# Refining an antibody against the peptidase HycI

The antibody Fv in this study covers a mixed surface of the hydrogenase maturation peptidase HycI: a hydrophobic patch where a loop runs into a helix, bordered by acidic side chains and further loops.

Target sequence: MPRVAFVGIGNEFNADDCVGPLIARKLAAKLKPRENVLILDAGTAPENFSGTLRKFQPDLVVLIDAVDMEQPVGTIAWLPWDAVEGMDAFTHGLPPSVLGAYLRQELGCEVGILGIQPASLTFDQPPAREVIASVTRMMGRIIKILNYQNY

Starting antibody: VH: EVQLQQSGPGLVKPSQTLSLTCAISGDSINNASYSWNWIRQSPSRGLEWLGRTFVHYHGYNDYAVSVKSRITINPDTSKNQFSLQLNSVTPEDTAVYYCARVGISGGSSGAYLALGVWGQGTMVTVSS VL: QAVVTQPASVSGSPGQSITISCTGTSSAIGYNGYISWYQQHPGKAPKLIIYEVSKRPSGISYRFSGSKSGNTASLTISGLQAEDEANYYCSSYTYGISFGGGTKVTVL

Here is the predicted structure of the unmutated complex.
């Protein structure tokens, strides 16, 4: 079975920027440990986890993040690691394209982005209800896919 | 205390290459929590971000669209410095040039996604 | 074209409060939590005074506060003092870094 790492990226205290960490924590809570699946809550410092990822030796790294796709709030999309370079905004200091290129080079793996369209990334604001609903939906789809693929 | 010290010539002839250096003290250029940036300021354009380097991440660079065909930012980890080279300059490139550090990790010290530390500035005039 | 815009000037008397606006799109301001403000005195480098909309770096007076509503971010200077006379720039962190045109604050 391919080895897959789910890496939640974002600031859990900044409104909809919480989606990455939130999904990672919810997945970790609902999934039994599996040899070929790693779940990381990387917060705003995904670079601190390159050693953990290297030891795991993933075939695929899935970055879970808030992404401005100019779509309705809560829209979920699977994006290539370099697709967000032309979008209007990033929600983090390390662009997904830079992180993706770095991980592909360091680990020899594929990288993709599982994004949710945010309404707000402002500190001390709650996440939008539409975004929380999408978190639940995304988590359910990830669990279904893993079970179907016999992870 | 983190300080950024700039150096380089203040006069450059048209069509030549503008070259500036920013030396870092009190921090390592290879610190994964920061990006290292160049900005310029002129009366006609105000403050203008030119580009950055992510040194820890294999020195990947991002450049502003307005200058990306002419700009190079080079880190030098052995000297704890980074440089700006801007090719084929015209009088429109006359400006005060600044280097700056931007925090890119929310868990680190320093101001997240803002220019928390600036160099002193270098006035560069492009004139025959 | 400018990603964010500011008024050219704002004035106030000592002791008053003044507010500087920074207006942009939803991606530049509205949903963006990464708005910063810089103070620049003549001949000096800009100095960071507010980041993440409303946070102050160590050493910045609490007379400076930041906020955001809709597509407009605001810098408020309370208890205006002579040394507050300077240019003020807002910045929006998106793919790169965008600056407003600056606002000259005059203390009457």
């Amino acid at each position: 079975m391919p080895r897959v790492a789910f890496v939640g990226i974002g600031n859990e205290f900044n409104a909809d920027d919480c989606v990455g960490p939130l999904i990672a924590r919810k997945l970790a809570a609902k999934l039994k440990p599996r040899e070929n699946v790693l779940i990381l809550d990387a917060g705003t410092a995904p670079e601190n986890f390159s050693g953990t990822l290297r030891k795991f030796q993933p075939d695929l790294v899935v970055l879970i993040d808030a992404v401005d796709m100019e779509q309705p709030v809560g829209t979920i999309a699977w994006l290539p690691w370099d697709a967000v370079e032309g979008m209007d905004a990033f929600t983090h200091g390390l662009p997904p394209s830079v992180l993706g290129a770095y991980l592909r080079q360091e680990l020899g793996c594929e990288v993709g982005i599982l994004g949710i369209q945010p309404a707000s990334l402002t500190f001390d604001q709650p996440p939008a209800r539409e975004v929380i609903a999408s978190v639940t939906r995304m988590m359910g789809r990830i669990i279904k896919i893993l079970n179907y693929q016999n992870y | 205390e983190v300080q950024l010290q700039q150096s380089g010539p203040g006069l450059v002839k048209p069509s030549q290459t503008l070259s500036l250096t920013c030396a870092i003290s009190g921090d390592s250029i290879n610190n994964a929590s920061y990006s290292w940036n160049w900005i310029r300021q002129s009366p006609s354009r105000g403050l203008e971000w030119l580009g950055r380097t992510f040194v820890h991440y294999h020195g990947y660079n991002d450049y502003a669209v307005s200058v990306k065909s002419r700009i190079t930012i080079n880190p030098d980890t052995s000297k704890n410095q980074f440089s700006l080279q801007l090719n084929s300059v015209t009088p429109e490139d006359t400006a005060v040039y600044y280097c700056a550090r931007v925090g890119i990790s929310g868990g680190s010290s320093g101001a997240y996604l803002a220019l928390g530390v600036w160099g002193q500035g270098t006035m560069v005039t492009v004139s025959s | 074209q400018a990603v964010v815009t500011q008024p050219a000037s704002v004035s106030g008397s000592p002791g008053q409060s003044i507010t500087i606006s920074c207006t942009g799109t939803s991606s530049a301001i509205g949903y963006n939590g990464y708005i910063s403000w810089y103070q620049q005195h003549p001949g000096k480098a800009p100095k960071l005074i507010i980041y993440e909309v409303s946070k102050r770096p160590s050493g910045i007076s609490y007379r400076f506060s930041g906020s955001k509503s809709g597509n407009t971010a605001s810098l408020t200077i309370s208890g205006l003092q002579a040394e507050d006379e300077a240019n003020y720039y807002c910045s929006s962190y998106t793919y790169g870094i965008s600056f407003g045109g600056g606002t000259k604050v005059t203390v009457l």

Residues are numbered sequentially along each chain, not by an antibody scheme. All structures and effects on binding come from computation rather than experiment.

## 1. Heavy-chain Y57F and S105Q

Heavy-chain Y57 rests against target E47, L94, V98 and Y102, while heavy-chain S105 hydrogen-bonds to E47. With both changes, the predicted hold on the target loosens sharply. No reliable pose emerges, so the missing hydroxyl and the longer glutamine both remain suspects.

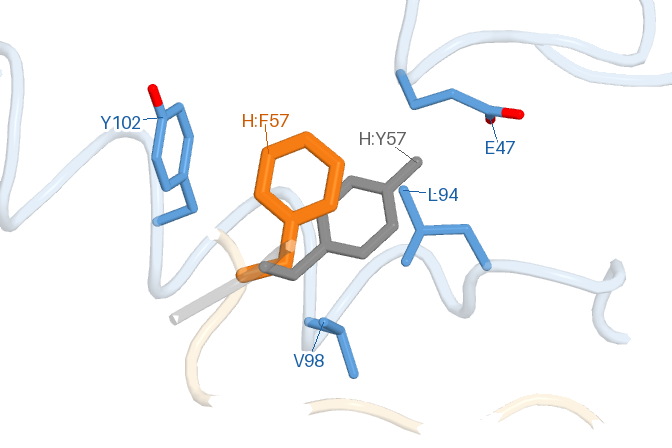
Heavy-chain Y57F, with the old side chain gray, the new one orange, and target E47, L94, V98 and Y102 blue. Throughout, dashed lines are the polar contacts of just the one model drawn; a bond that most other predictions lack is treated as absent in the text.

## 2. Heavy-chain F54Y and light-chain S27R

Heavy-chain F54 covers target L94, P95 and V98; light-chain S27 only grazes target D68, D88 and A89. By the model's reckoning, this variant binds more strongly than the start, and it becomes the best design so far.

The tyrosine keeps the same packing, while the arginine forms salt bridges with target D68 and E70. Charge pairing is a plausible cause, though this variant cannot separate the changes.

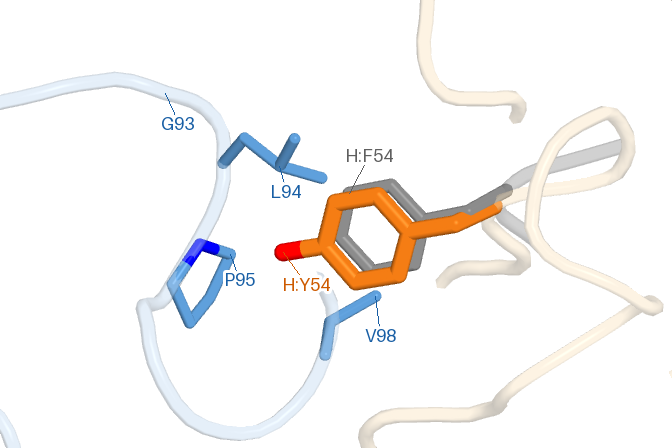
Heavy-chain F54Y beside target G93, L94, P95 and V98.

## 3. Heavy-chain Y57T and Y112I, light-chain Y34F

Heavy-chain Y57 lies on the hydrophobic patch, and heavy-chain Y112 touches target T44 and H92 and hydrogen-bonds to the G93 backbone. Light-chain Y34 hydrogen-bonds to target N14, D17 and the T91 backbone. With these tyrosines replaced, the antibody is expected to bind far less strongly. The model finds no convincing complex, perhaps because so much ring packing and hydrogen bonding go at once.

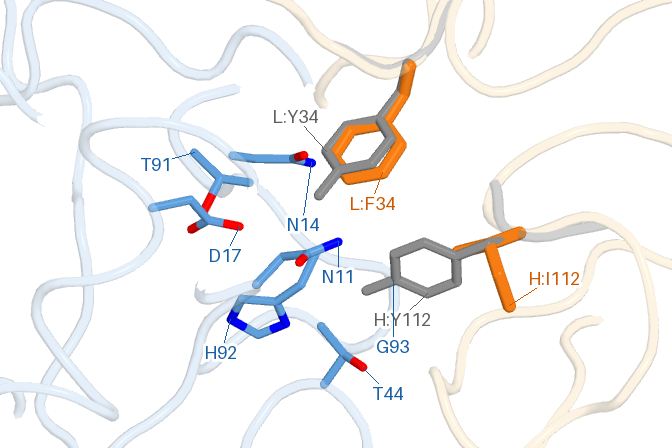
Light-chain Y34F and heavy-chain Y112I, laid onto the earlier pose near target N14, D17, T44, T91 and H92.

## 4. Heavy-chain A32N, light-chain R27Y and T94R

Heavy-chain A32 sits against target E47, light-chain R27 pairs with target D68 and E70, and light-chain T94 brushes target D88. With these changes, the modelled grip loosens.

The asparagine makes only glancing contact, the tyrosine turns to target D88, and the new arginine leans on target T91. These contacts probably fail to repay the lost salt bridges and alanine packing.

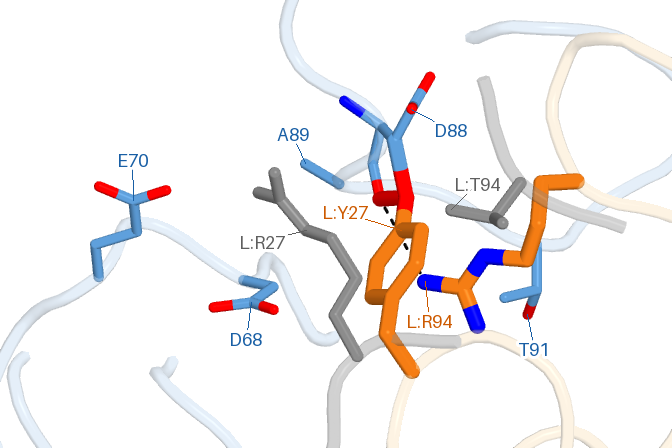
Light-chain R27Y and T94R with target D68, E70, D88, A89 and T91.

## 5. Heavy-chain L113P

Heavy-chain L113, in CDR-H3, lies against target H92 and G93. The model rates the proline variant a much weaker binder than the best design so far, and cannot place it with confidence. Proline restricts the backbone and removes an amide hydrogen, which the loop as it stands may not accommodate.

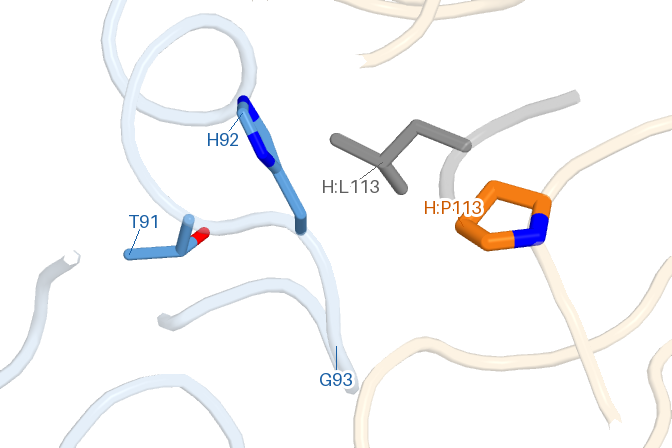
Heavy-chain L113P beside target T91, H92 and G93.

## 6. Light-chain Y95R

Light-chain Y95, in CDR-L3, hardly reaches target D88. With arginine here, the antibody is predicted to bind more strongly, and the change joins heavy-chain F54Y and light-chain S27R in the best design so far.

The arginine forms a salt bridge with target E85 and lies against target P95. It likely suits this spot because its long stem can pack while its charged tip reaches an acid.

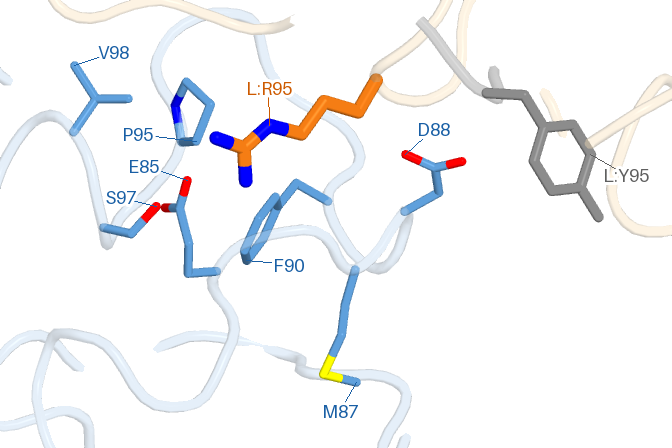
Light-chain Y95R near target E85, D88 and P95, with the old binder laid onto the new pose.

## 7. Heavy-chain Y57R and S105R, light-chain R27V

Heavy-chain Y57 covers target L94, V98 and Y102, heavy-chain S105 bonds to target E47, and light-chain R27 pairs with target D68. With these changes, the computed hold weakens greatly.

No dependable pose results. Possible causes are a charge on the hydrophobic patch, crowding where the serine fits, and the lost salt bridge.

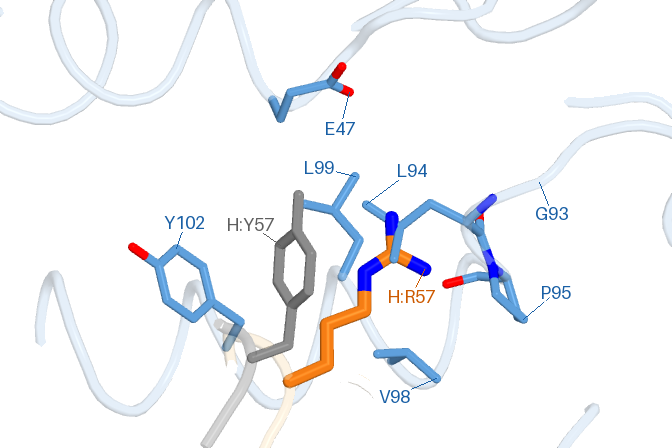
Heavy-chain Y57R, laid onto the earlier pose near target E47, L94, V98 and Y102.

## 8. Heavy-chain L113P

The proline change returns, now alongside light-chain R95, replacing a leucine that touches target G93. By the model's estimate, this variant binds far more weakly than the best design so far. Its placement is again uncertain, suggesting that the new light-chain arginine does not offset the cost to CDR-H3.

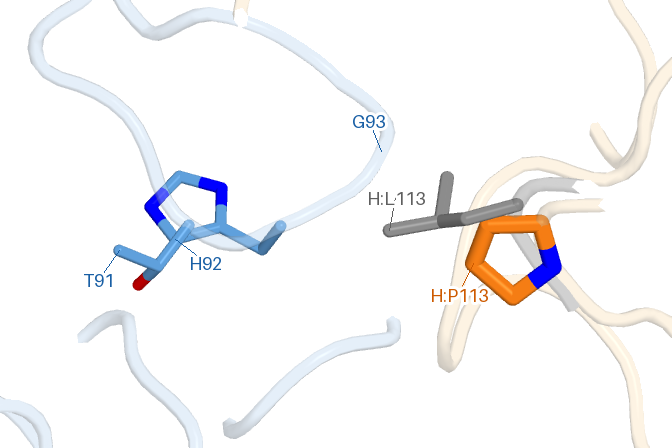
Heavy-chain L113P, laid onto the earlier pose beside target T91, H92 and G93.

## 9. Heavy-chain L113P and light-chain Y31R

Heavy-chain L113 contacts target G93, and light-chain Y31 rests on target L121. Changed at both positions, the antibody is expected to bind much less strongly.

The arginine pairs with target D68 and E70, but the proline has no stable contact, and CDR-H3 loses hydrogen bonds to target T44, E47 and G93. Disturbance of that loop appears to outweigh the new salt bridges.

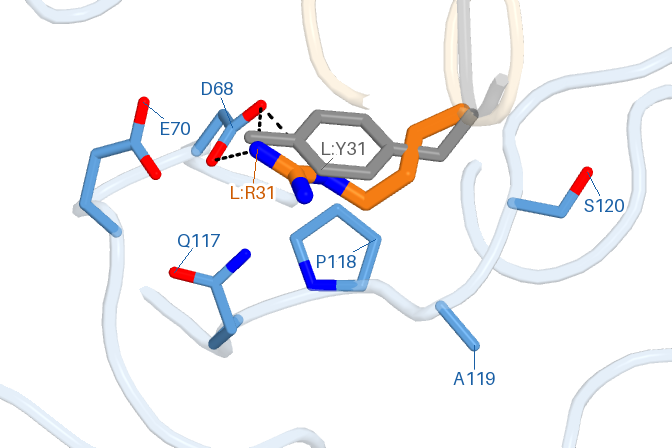
Light-chain Y31R near target D68, E70 and A119, with the old binder laid onto the new pose.

## 10. Light-chain Y31R and G96R

Light-chain Y31 lies against target L121, while light-chain G96 has no lasting target contact. With arginine at both, the predicted hold is essentially unchanged, and neither is kept.

Light-chain R31 pairs with target D68, touches A119 and S120, and makes a backbone hydrogen bond with L121; light-chain R96 finds no partner. The new contacts may simply substitute for the tyrosine's packing.

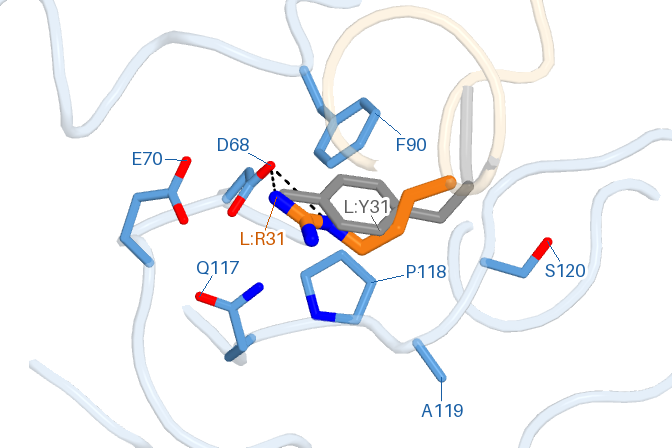
Light-chain Y31R near target D68, A119 and S120, with the old binder laid onto the new pose.

## 11. Light-chain R27S

This change restores the original serine where light-chain R27 pairs with target D68. The model judges the variant a weaker binder than the best design so far. Serine makes no consistent target contact, and because the change comes alone, it supports the inference that the arginine's reach and charge contribute.

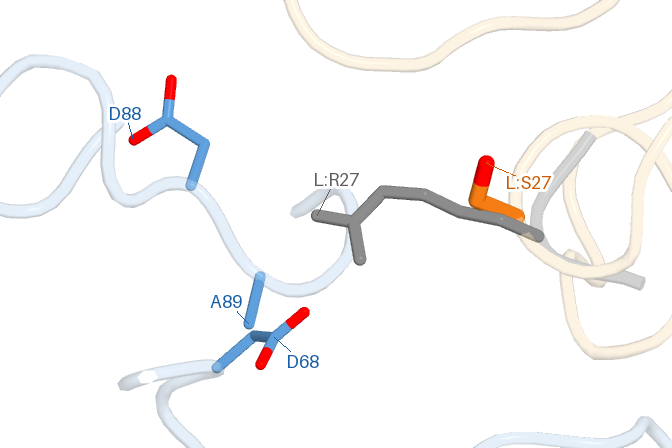
Light-chain R27S with target D68, D88 and A89.

## 12. Light-chain G96R

Light-chain G96, which has no settled partner on the target, now changes alone. With arginine there, the antibody is predicted to bind about as strongly, and glycine stays.

This time the arginine forms a salt bridge and a backbone hydrogen bond with target D88. The cost of shedding water and ordering a flexible side chain may cancel the gain.

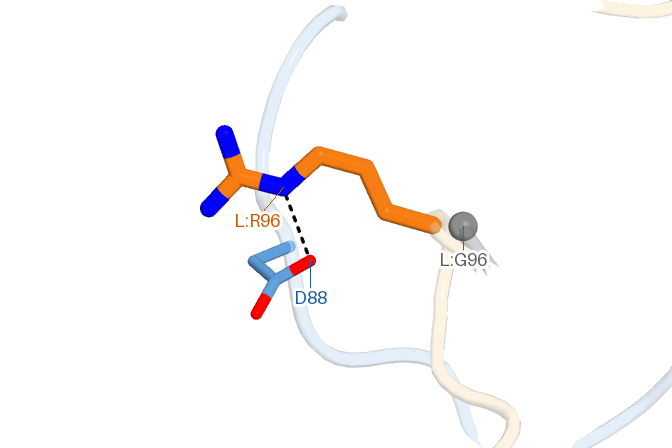
Light-chain G96R beside target D88.

## 13. Heavy-chain H58D and Y60H, light-chain R95M

Heavy-chain H58 touches target Y102 and hydrogen-bonds to Q105 and E106. Heavy-chain Y60 contacts target E85 and V98, and light-chain R95 engages target E85 and P95. With these changes, the modelled hold slackens severely.

The aspartate sits near the like charge of target E106, the new histidine keeps only target V98, and the methionine trades the salt bridge for contact with target D88. Repulsion and the lost bonds to target E85 probably both contribute.

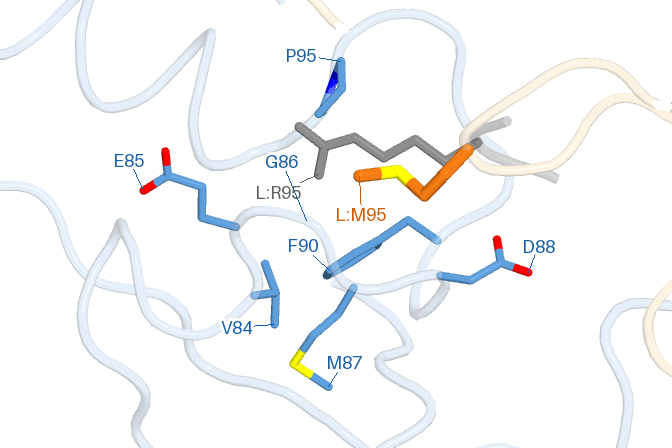
Light-chain R95M with target E85, D88, F90 and P95.

## 14. Heavy-chain Y60N and I104G

Heavy-chain Y60 hydrogen-bonds to target E85 and covers V98, while heavy-chain I104 meets target G93. By the model's reckoning, this variant is far weaker than the best design so far. There is no trustworthy pose to inspect, but shrinking both side chains plausibly strips packing from the central patch.

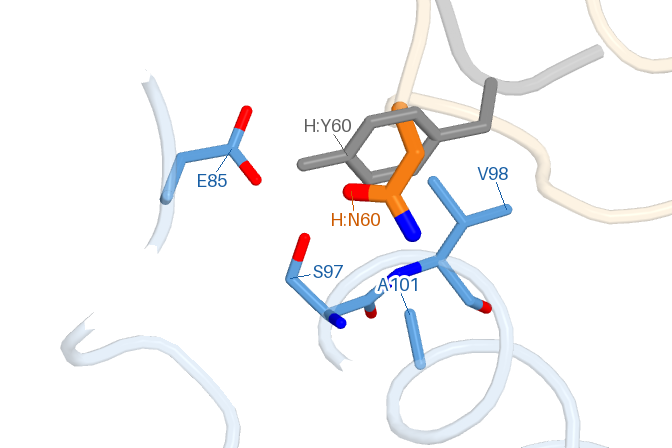
Heavy-chain Y60N, laid onto the earlier pose near target E85, S97, V98 and A101.

## 15. Heavy-chain G103N and L113P, light-chain Y31R

Heavy-chain G103 has no regular target contact, heavy-chain L113 touches target G93, and light-chain Y31 rests on target L121. So changed, the antibody is predicted to bind more strongly, and all three changes are carried forward.

The proline now sits against target G93, heavy-chain I104 gains target L94, and the arginine pairs with target D68. Only heavy-chain G103N distinguishes this from variant 9, so it accounts for the reversal. Its contacts do not explain why, since it makes no steady ones with the target; it may help CDR-H3 adopt a shape that accommodates proline.

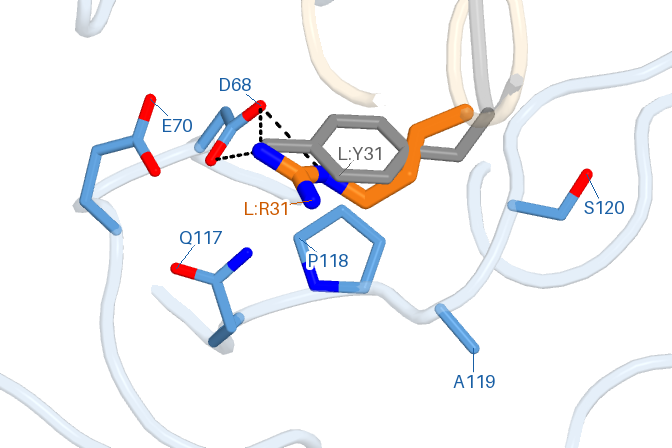
Light-chain Y31R among target D68, E70, A119 and S120, with the old binder laid onto the new pose.

## 16. Light-chain K55Y and R95S

Light-chain K55 lies along target F123. Light-chain R95 now pairs with target D88, touches P95 and hydrogen-bonds to S97. With both replaced, the computed grip loosens, and the variant is set aside.

The tyrosine still meets target F123, while the serine contacts only target D88, without a salt bridge. Losing the arginine's charge and reach seems the likelier cause, though neither change is isolated.

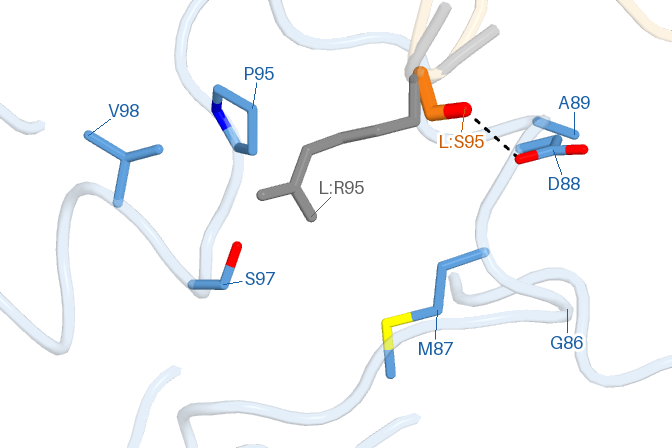
Light-chain R95S with target D88, P95 and S97.

## The resulting design

Variant 15 is the best overall, with predicted binding far stronger than at the start. It carries heavy-chain F54Y, G103N and L113P, and light-chain S27R, Y31R and Y95R.

Final antibody: VH: EVQLQQSGPGLVKPSQTLSLTCAISGDSINNASYSWNWIRQSPSRGLEWLGRTYVHYHGYNDYAVSVKSRITINPDTSKNQFSLQLNSVTPEDTAVYYCARVNISGGSSGAYPALGVWGQGTMVTVSS VL: QAVVTQPASVSGSPGQSITISCTGTSRAIGRNGYISWYQQHPGKAPKLIIYEVSKRPSGISYRFSGSKSGNTASLTISGLQAEDEANYYCSSYTRGISFGGGTKVTVL

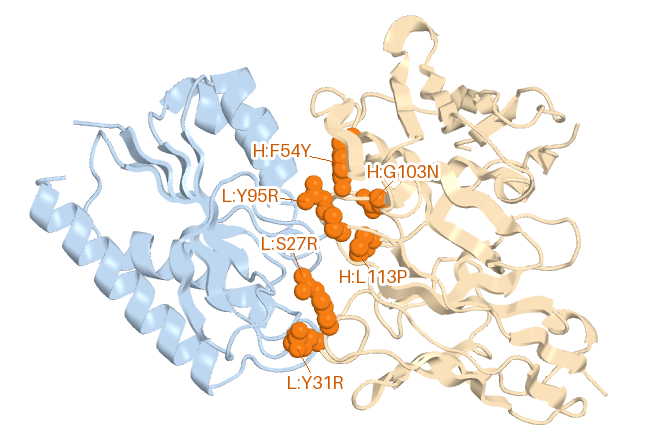
The final complex, with the target pale blue, the binder pale orange, and side chains that differ from the start as orange spheres.

## What HycI wants from a binder

The predictions favor aromatic cover over target L94, P95, V98 and Y102, supplied by heavy-chain Y54, Y57 and Y60, with heavy-chain H58 hydrogen-bonding further along the helix. In CDR-H3, they favor keeping hydrophobic I104 and aromatic Y112 against the target loop around G93, and small, polar S105 beside target E47. This evidence comes from contacts and combined changes, so individual contributions remain uncertain.

At the acidic border, long, positive side chains are favored at light-chain 27, facing target D68 and E70, and light-chain 95, facing target E85 or D88. Single changes support both. Arginine appears merely tolerated at light-chain 31 and 96, so a new salt bridge need not mean a predicted gain.

The predictions argue against shrinking or charging the central packing residues, placing an acid beside target E106, and putting proline at heavy-chain 113 without asparagine at heavy-chain 103. As that pair suggests, a residue with no steady target contact can decide how a change at the interface fares.